# Substitutions in an antibody against a DUF1830 protein

An arginine on a β-strand marks this binding site, offering a positive charge, a long side chain to lean against and a backbone open to hydrogen bonding. It belongs to the target, a DUF1830 domain-containing protein from Cyanophyceae, and the binder is an antibody Fv. Every structure and binding effect described here is computed rather than measured.

Target sequence: MTQTLDSLPSNQSGKILCGYFNATSQIQIARIANVPNCYLERVIFPGQRILFEAPPDAQLEIHTGTKVCAILSDNILCDRLRIN

Starting design: VH: EVQLVESGGGLVQPGGSLRLSCAASGFNLNVFPINWVRQAPGKGLEWVGEIDSIGGITTTHYAESVKGRFTISRDDSKNSLYLQMNSLKTEDTAVYYCARTDPWDLIRVSEEQRKDPWGQGTTVTVSS VL: DIVMTQTPLSLSVTPGQPASISCKSSQSLVKYDDINWLNWVLQKPGQSPQRLIYEATNRDSGVPDRFSGSGSGTDFTLKISRVEAEDVGVYYCMQHLSLVTFGQGTKLEIK

Binder residues are marked HC (heavy chain) or LC (light chain), and unmarked residues are the target's. Numbering runs sequentially along each chain and follows no antibody scheme.

At the start, the binder's CDR-H3 loop lies along the strand bearing that arginine, Arg49. Each step is made on the best design so far and compared with it, and only improvements are carried forward.

## Step 1: HC W104Y/L106F

Is HC W104Y/L106F expected to enhance or reduce affinity?

Result: It is expected to do neither. HC Trp104 touches Gly19, Arg49, Ile50, Leu51 and Ile83, whereas the smaller tyrosine misses Gly19 and Ile83. HC Leu106 rests on Leu51, while phenylalanine meets Leu40, Arg42 and Ile50 and pairs its backbone with Leu51. The binder shifts, trading backbone hydrogen bonds along the strand, so gains may offset losses.

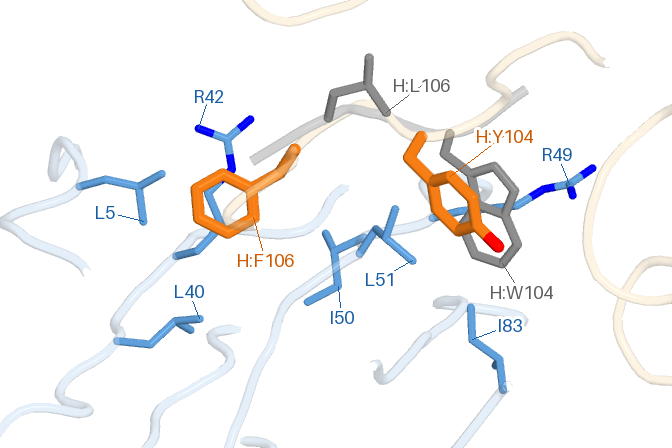
HC W104Y/L106F near Leu40, Arg42, Arg49, Ile50, Leu51 and Ile83, with old side chains gray, new ones orange and target residues blue. Throughout, dashed lines are the polar contacts of just the one model drawn; the text counts only contacts that most of the models share.

## Step 2: HC G26Y

Could HC G26Y cost the binder some of its predicted grip?

Result: No, the modelled grip stays about as before. HC Gly26 only grazes Asn84, and tyrosine finds no lasting contact, so the added ring seems to contribute little.

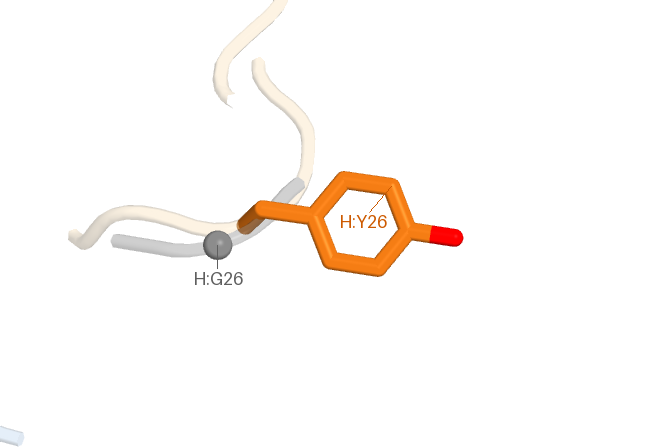
HC G26Y, with no target residue near enough to be drawn.

## Step 3: HC D52S/R108Q

What does HC D52S/R108Q do to predicted affinity?

Result: It reduces it. HC Asp52 forms a salt bridge with Arg49, and HC Arg108 hydrogen-bonds to the Tyr39 backbone. The variant cannot be placed reliably on the target. Serine's lack of a charge to pair with Arg49 is a plausible cause, but neither substitution is tested alone.

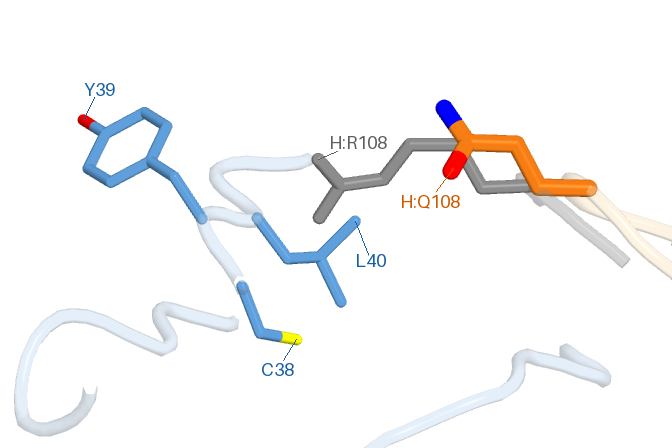
HC R108Q beside Cys38, Tyr39 and Leu40.

## Step 4: HC V31N/V109I

With HC V31N/V109I, is the binder predicted to become less sticky toward the target?

Result: No, it is predicted to be about equally sticky. At HC 31, asparagine keeps valine's contact with Ile83 and adds a hydrogen bond to its backbone. At HC 109, isoleucine still meets Leu51 and Glu53 but exchanges Phe52 for Leu17. Meanwhile LC Asp33 leaves Phe45 for a salt bridge with Arg42, and the changes appear to balance.

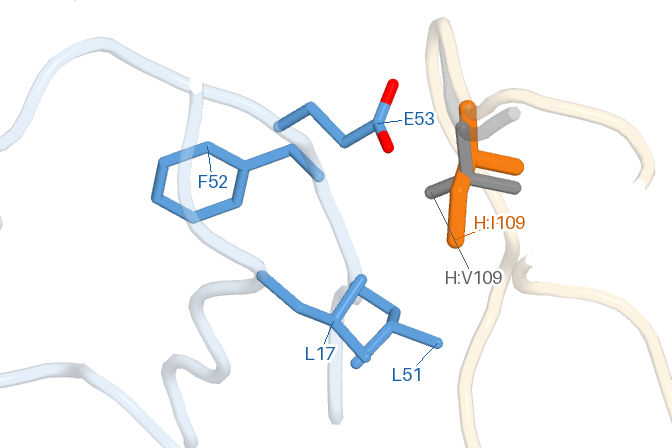
HC V109I among Leu17, Leu51, Phe52 and Glu53.

## Step 5: LC D33E

With LC D33E, would the modelled binder hold the target more firmly?

Result: Yes, a firmer hold is predicted, and the substitution is carried forward. Both aspartate and glutamate lie against Phe45, so the contacts do not explain the gain. Glutamate's extra methylene may let it fit the ring more comfortably.

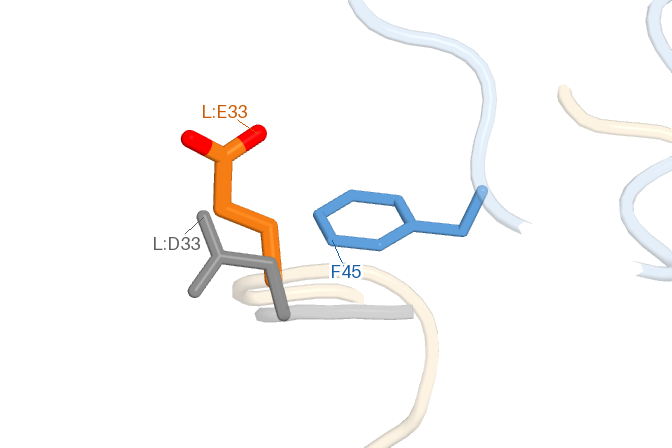
LC D33E next to Phe45.

## Step 6: HC N28T/F32D

Is HC N28T/F32D expected to be affinity-enhancing or affinity-reducing?

Result: It is expected to be strongly reducing. HC Asn28 merely brushes Asn84, while HC Phe32 now rests on Leu51. The variant has no dependable bound structure. Putting a charge where an aromatic ring meets a hydrophobic surface is the likelier problem, though the two effects are not separated.

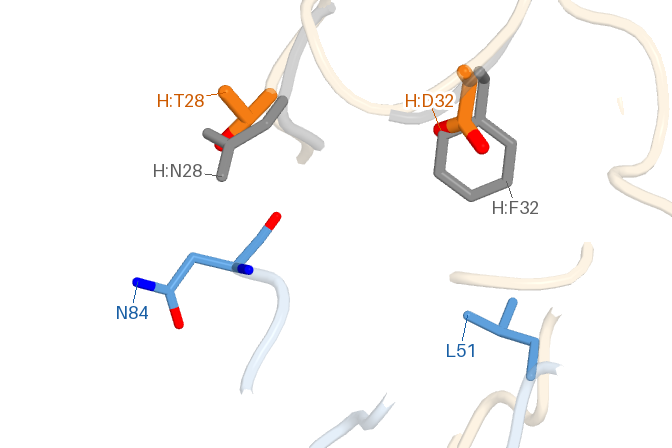
HC N28T/F32D near Leu51 and Asn84, with the variant overlaid on the earlier design's pose.

## Step 7: HC I107P

Could HC I107P loosen the binder's computed grip?

Result: Yes, the computed grip loosens greatly. HC Ile107 sits against Arg42 and Ile50, and its backbone hydrogen-bonds to that of Leu51. How the variant sits is uncertain, but proline lacks an amide hydrogen and restricts the backbone, so it probably disrupts the strand pairing.

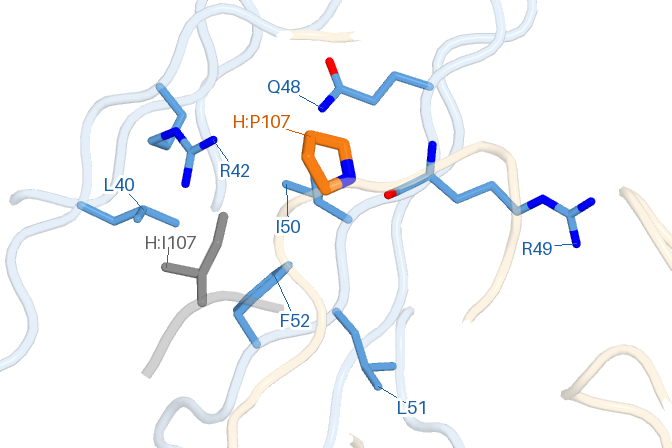
HC I107P superimposed on the earlier design's pose, near Leu40, Arg42, Ile50 and Leu51.

## Step 8: HC D105T

What does HC D105T do to computed affinity?

Result: It raises it, and the substitution is kept. HC Asp105 forms a salt bridge with Arg42, a hydrogen bond to Gln48 and backbone bonds with Arg49 and Leu51. Threonine gives up the salt bridge, retains those hydrogen bonds and nestles against Gln48, while HC Phe32 loses touch with Leu51. A small, neutral, polar side chain may be less costly to bury here than a charged one.

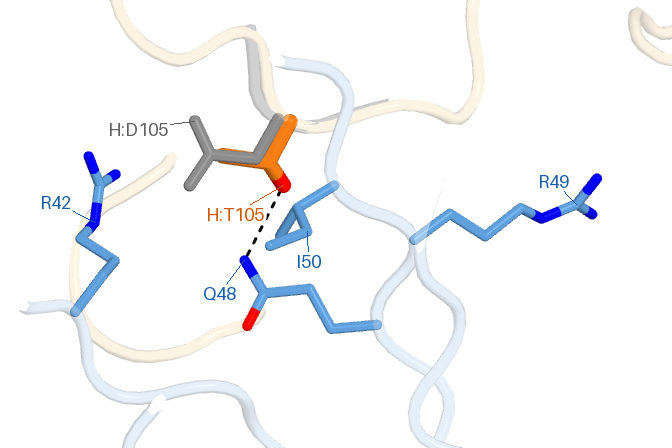
HC D105T with Arg42, Gln48, Arg49 and Ile50.

## Step 9: LC Y32L

Does LC Y32L make the modelled binder less sticky?

Result: Yes, it is predicted to be far less sticky. LC Tyr32 covers Phe45, Gly47 and Gln48 and hydrogen-bonds to the Gly47 backbone. Leucine still reaches Phe45 and Gln48 but loses Gly47 altogether, suggesting that tyrosine's reach and hydroxyl both matter.

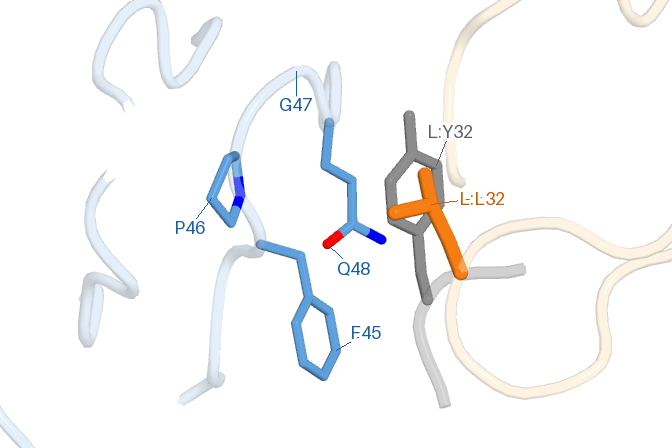
LC Y32L beside Phe45, Pro46, Gly47 and Gln48.

## Step 10: HC I54D/R108V

Would HC I54D/R108V give a firmer predicted hold?

Result: No, the predicted hold is much weaker. HC Ile54 leans on Phe21 and Arg49, and HC Arg108 bonds to the Tyr39 backbone. No trustworthy arrangement emerges for the variant. Aspartate may be a poor partner for Phe21 despite the nearby arginine, and valine's side chain cannot hydrogen-bond, so either could contribute.

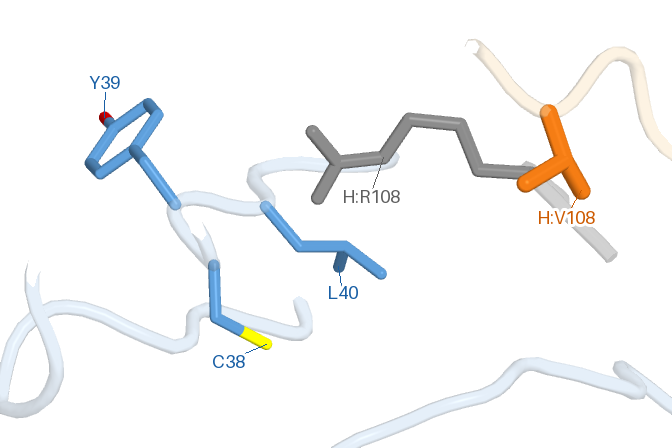
HC R108V near Cys38, Tyr39 and Leu40, with the variant placed in the earlier design's pose.

## Step 11: HC D52E

Is HC D52E expected to enhance affinity or reduce it?

Result: It is expected to do neither, so HC Asp52 stays. Both acids form the salt bridge with Arg49, which suggests that the pairing tolerates a little extra length.

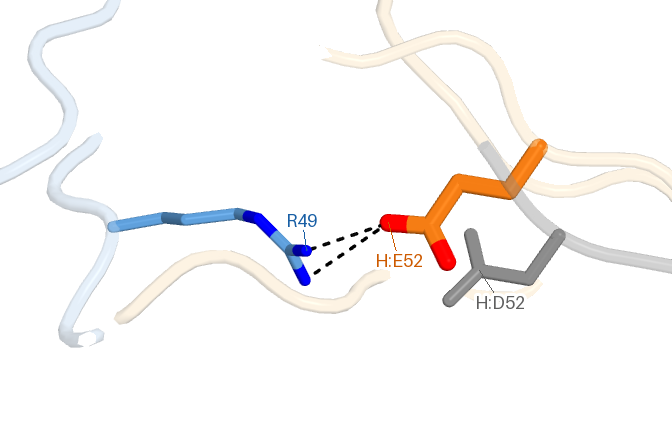
HC D52E next to Arg49.

## Step 12: HC T105I

Could HC T105I cost the binder some of its modelled grip?

Result: Yes, the modelled grip loosens sharply. Isoleucine preserves the backbone bonds with Arg49 and Leu51 and still touches Gln48, but lacks threonine's hydrogen bond to it. Since aspartate also makes that bond, the position seems to favor a small hydrogen-bonding side chain, preferably uncharged.

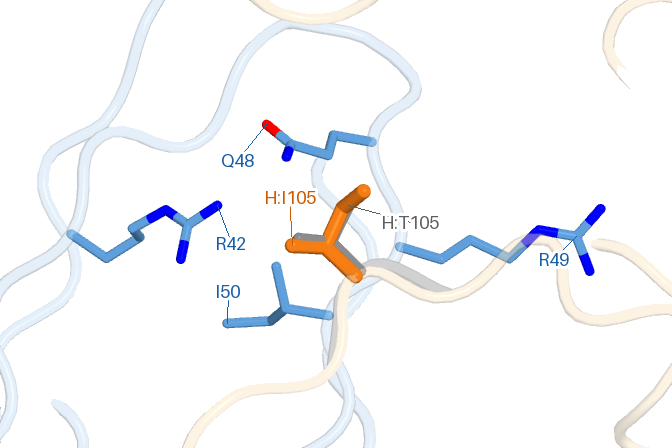
HC T105I with Arg42, Gln48, Arg49 and Ile50.

## Step 13: HC V31T/LC Y32H

With HC V31T/LC Y32H, is the binder expected to become less sticky?

Result: Yes, it is expected to be less sticky. Threonine at HC 31 meets Ile83 as valine does. Histidine at LC 32 keeps Phe45 and Gln48 but leaves Gly47, hydrogen-bonding to the Pro46 backbone instead. As with leucine, losing Gly47 may be the cost, though an effect of HC V31T cannot be excluded.

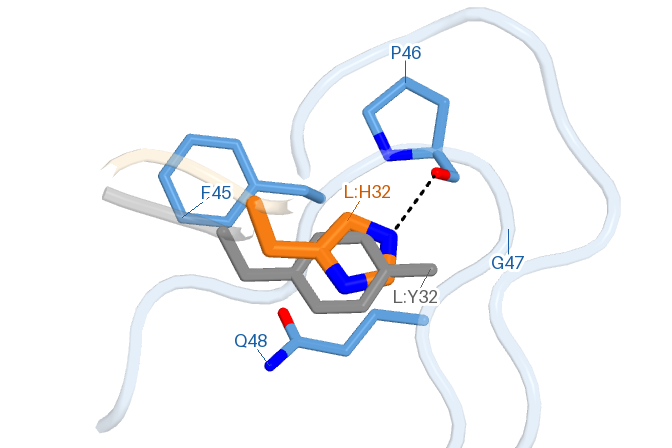
LC Y32H beside Phe45, Pro46, Gly47 and Gln48.

## Step 14: HC R108N/Q113W

What does HC R108N/Q113W do to predicted affinity?

Result: It raises it, and both substitutions are carried forward. Asparagine at HC 108 drops arginine's bond to the Tyr39 backbone and only skims Glu53. Tryptophan at HC 113 takes over glutamine's contact with Leu17, and HC Trp104 picks up contact with Ile83. A broad ring plausibly suits the hydrophobic Leu17, but this step cannot divide the credit.

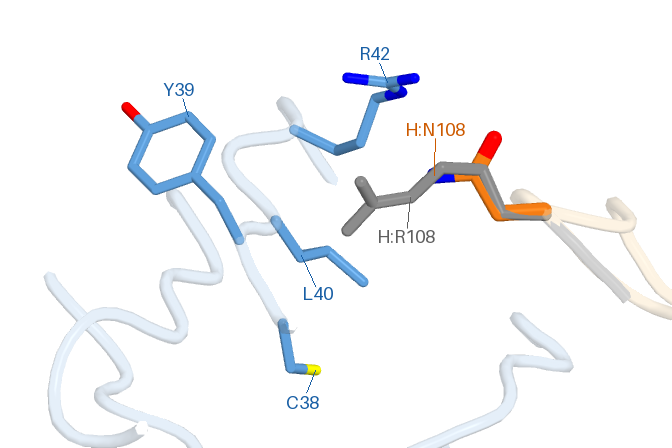
HC R108N near Cys38, Tyr39, Leu40 and Arg42.

## Step 15: HC N108R

With HC N108R, would the modelled binder hold on more firmly?

Result: No, a less firm hold is predicted. Where asparagine hardly meets the target, arginine regains the Tyr39 backbone bond and touches Asp6 and Leu40. This single reversal shows asparagine is preferred when HC Trp113 is present. The contacts do not explain why, though confining a long, charged side chain may cost more than it returns.

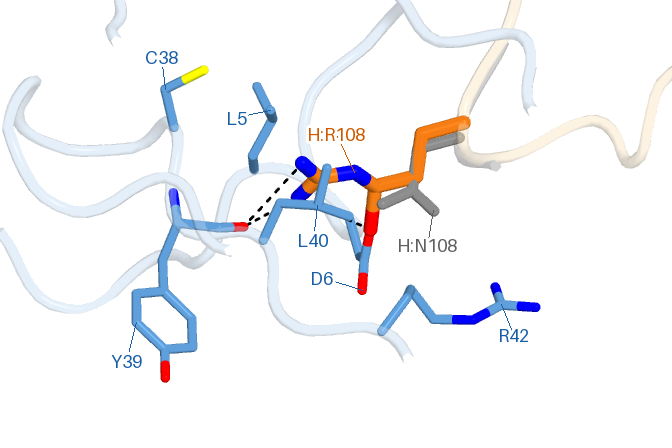
HC N108R near Asp6, Tyr39, Leu40 and Arg42.

## Step 16: HC W104E/LC E33I

Is HC W104E/LC E33I expected to be affinity-enhancing or affinity-reducing?

Result: It is expected to be greatly reducing. HC Trp104 spans Gly19, Arg49, Ile50, Leu51 and Ile83, whereas glutamate only hydrogen-bonds to the Arg49 backbone. Isoleucine at LC 33 stays on Phe45, but neighboring LC Tyr32 loses Gly47. Removing the large ring probably matters, although the LC substitution may share the blame.

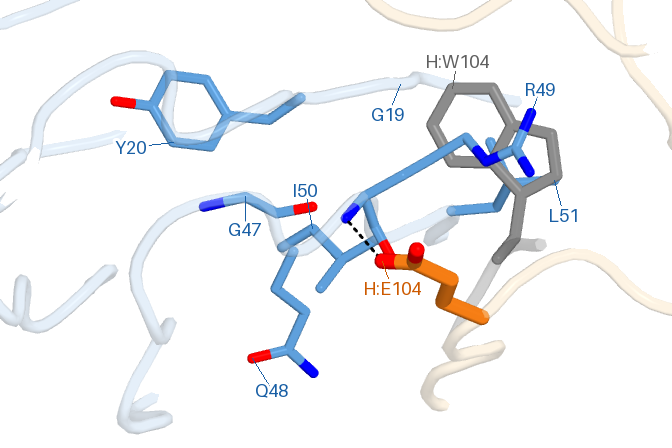
HC W104E among Gly19, Arg49, Ile50 and Leu51.

## Step 17: HC V109Y/LC E33L

Could HC V109Y/LC E33L weaken the predicted grip?

Result: Yes, the predicted grip becomes far looser. HC Val109 rests on Phe52, while tyrosine only grazes Glu53 and the binder shifts position. Leucine at LC 33 keeps the Phe45 contact. Tyrosine may be too bulky here, but this step and the previous one both remove LC Glu33, so its loss could also count.

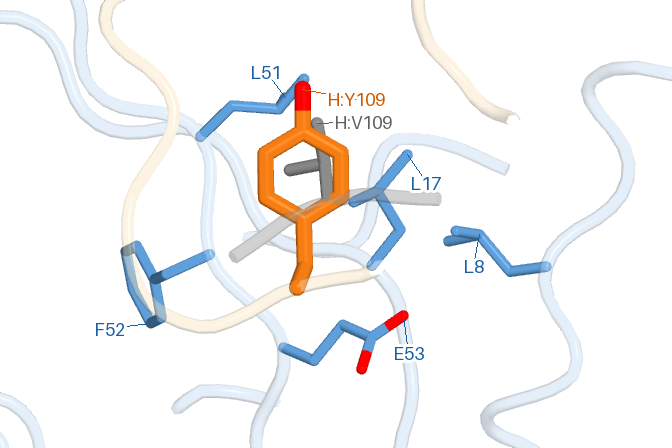
HC V109Y among Leu17, Leu51, Phe52 and Glu53.

## Step 18: HC P33D/P103R

What does HC P33D/P103R do to computed affinity?

Result: It raises it, and both substitutions are kept. HC Pro33 has no stable contact, whereas aspartate forms a salt bridge with Arg49. HC Pro103 lies against Arg49, and arginine there brings a like charge close to it. Elsewhere, HC Phe32 gains contact with Ile83 and the HC Ser110 backbone bonds to Glu53. The salt bridge may outweigh the repulsion, but neither substitution is isolated.

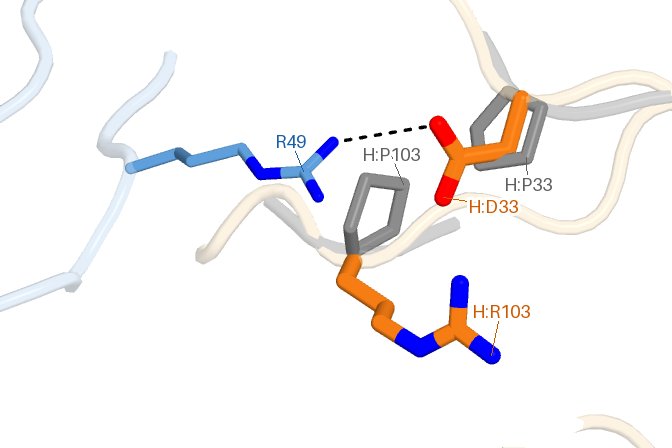
HC P33D/P103R around Arg49.

## The best design overall

The best design carries HC P33D/P103R/D105T/R108N/Q113W and LC D33E. It is predicted to bind far better than the starting design, and its interface is modelled with confidence.

Final sequence: VH: EVQLVESGGGLVQPGGSLRLSCAASGFNLNVFDINWVRQAPGKGLEWVGEIDSIGGITTTHYAESVKGRFTISRDDSKNSLYLQMNSLKTEDTAVYYCARTDRWTLINVSEEWRKDPWGQGTTVTVSS VL: DIVMTQTPLSLSVTPGQPASISCKSSQSLVKYEDINWLNWVLQKPGQSPQRLIYEATNRDSGVPDRFSGSGSGTDFTLKISRVEAEDVGVYYCMQHLSLVTFGQGTKLEIK

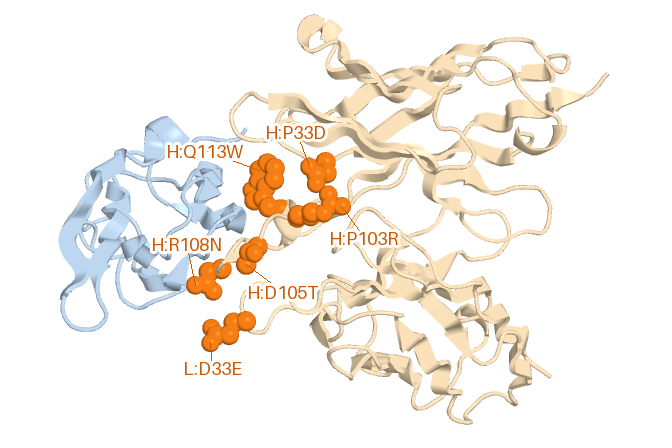
The whole final complex, with the target pale blue, the binder pale orange and side chains that differ from the start as orange spheres.

## What this target wants from a binder

The predictions favor a CDR-H3 that pairs its backbone with Arg49 and Leu51 through HC 105 and HC 107. HC 105 does best with threonine, small and able to hydrogen-bond to Gln48, while HC 107 suits a hydrophobic strand-former such as isoleucine. Asparagine is preferred to arginine at HC 108. Paired substitutions point, less certainly, to an aromatic ring at HC 104, valine or isoleucine at HC 109 and tryptophan at HC 113 against Leu17.

Around Arg49, the favored design places acids at HC 33 and HC 52, with hydrophobic HC Ile54 on Phe21 and HC Phe32 on Ile83. At the turn around Phe45, the predictions favor LC Tyr32 bonded to the Gly47 backbone, and glutamate over aspartate at LC 33.

The clearest things to avoid are proline at HC 107, isoleucine at HC 105 and leucine at LC 32. Acids replacing the hydrophobic residues at HC 32, 54 or 104, tyrosine at HC 109 and aliphatic residues at LC 33 also accompany large predicted losses, although each appears only alongside another substitution.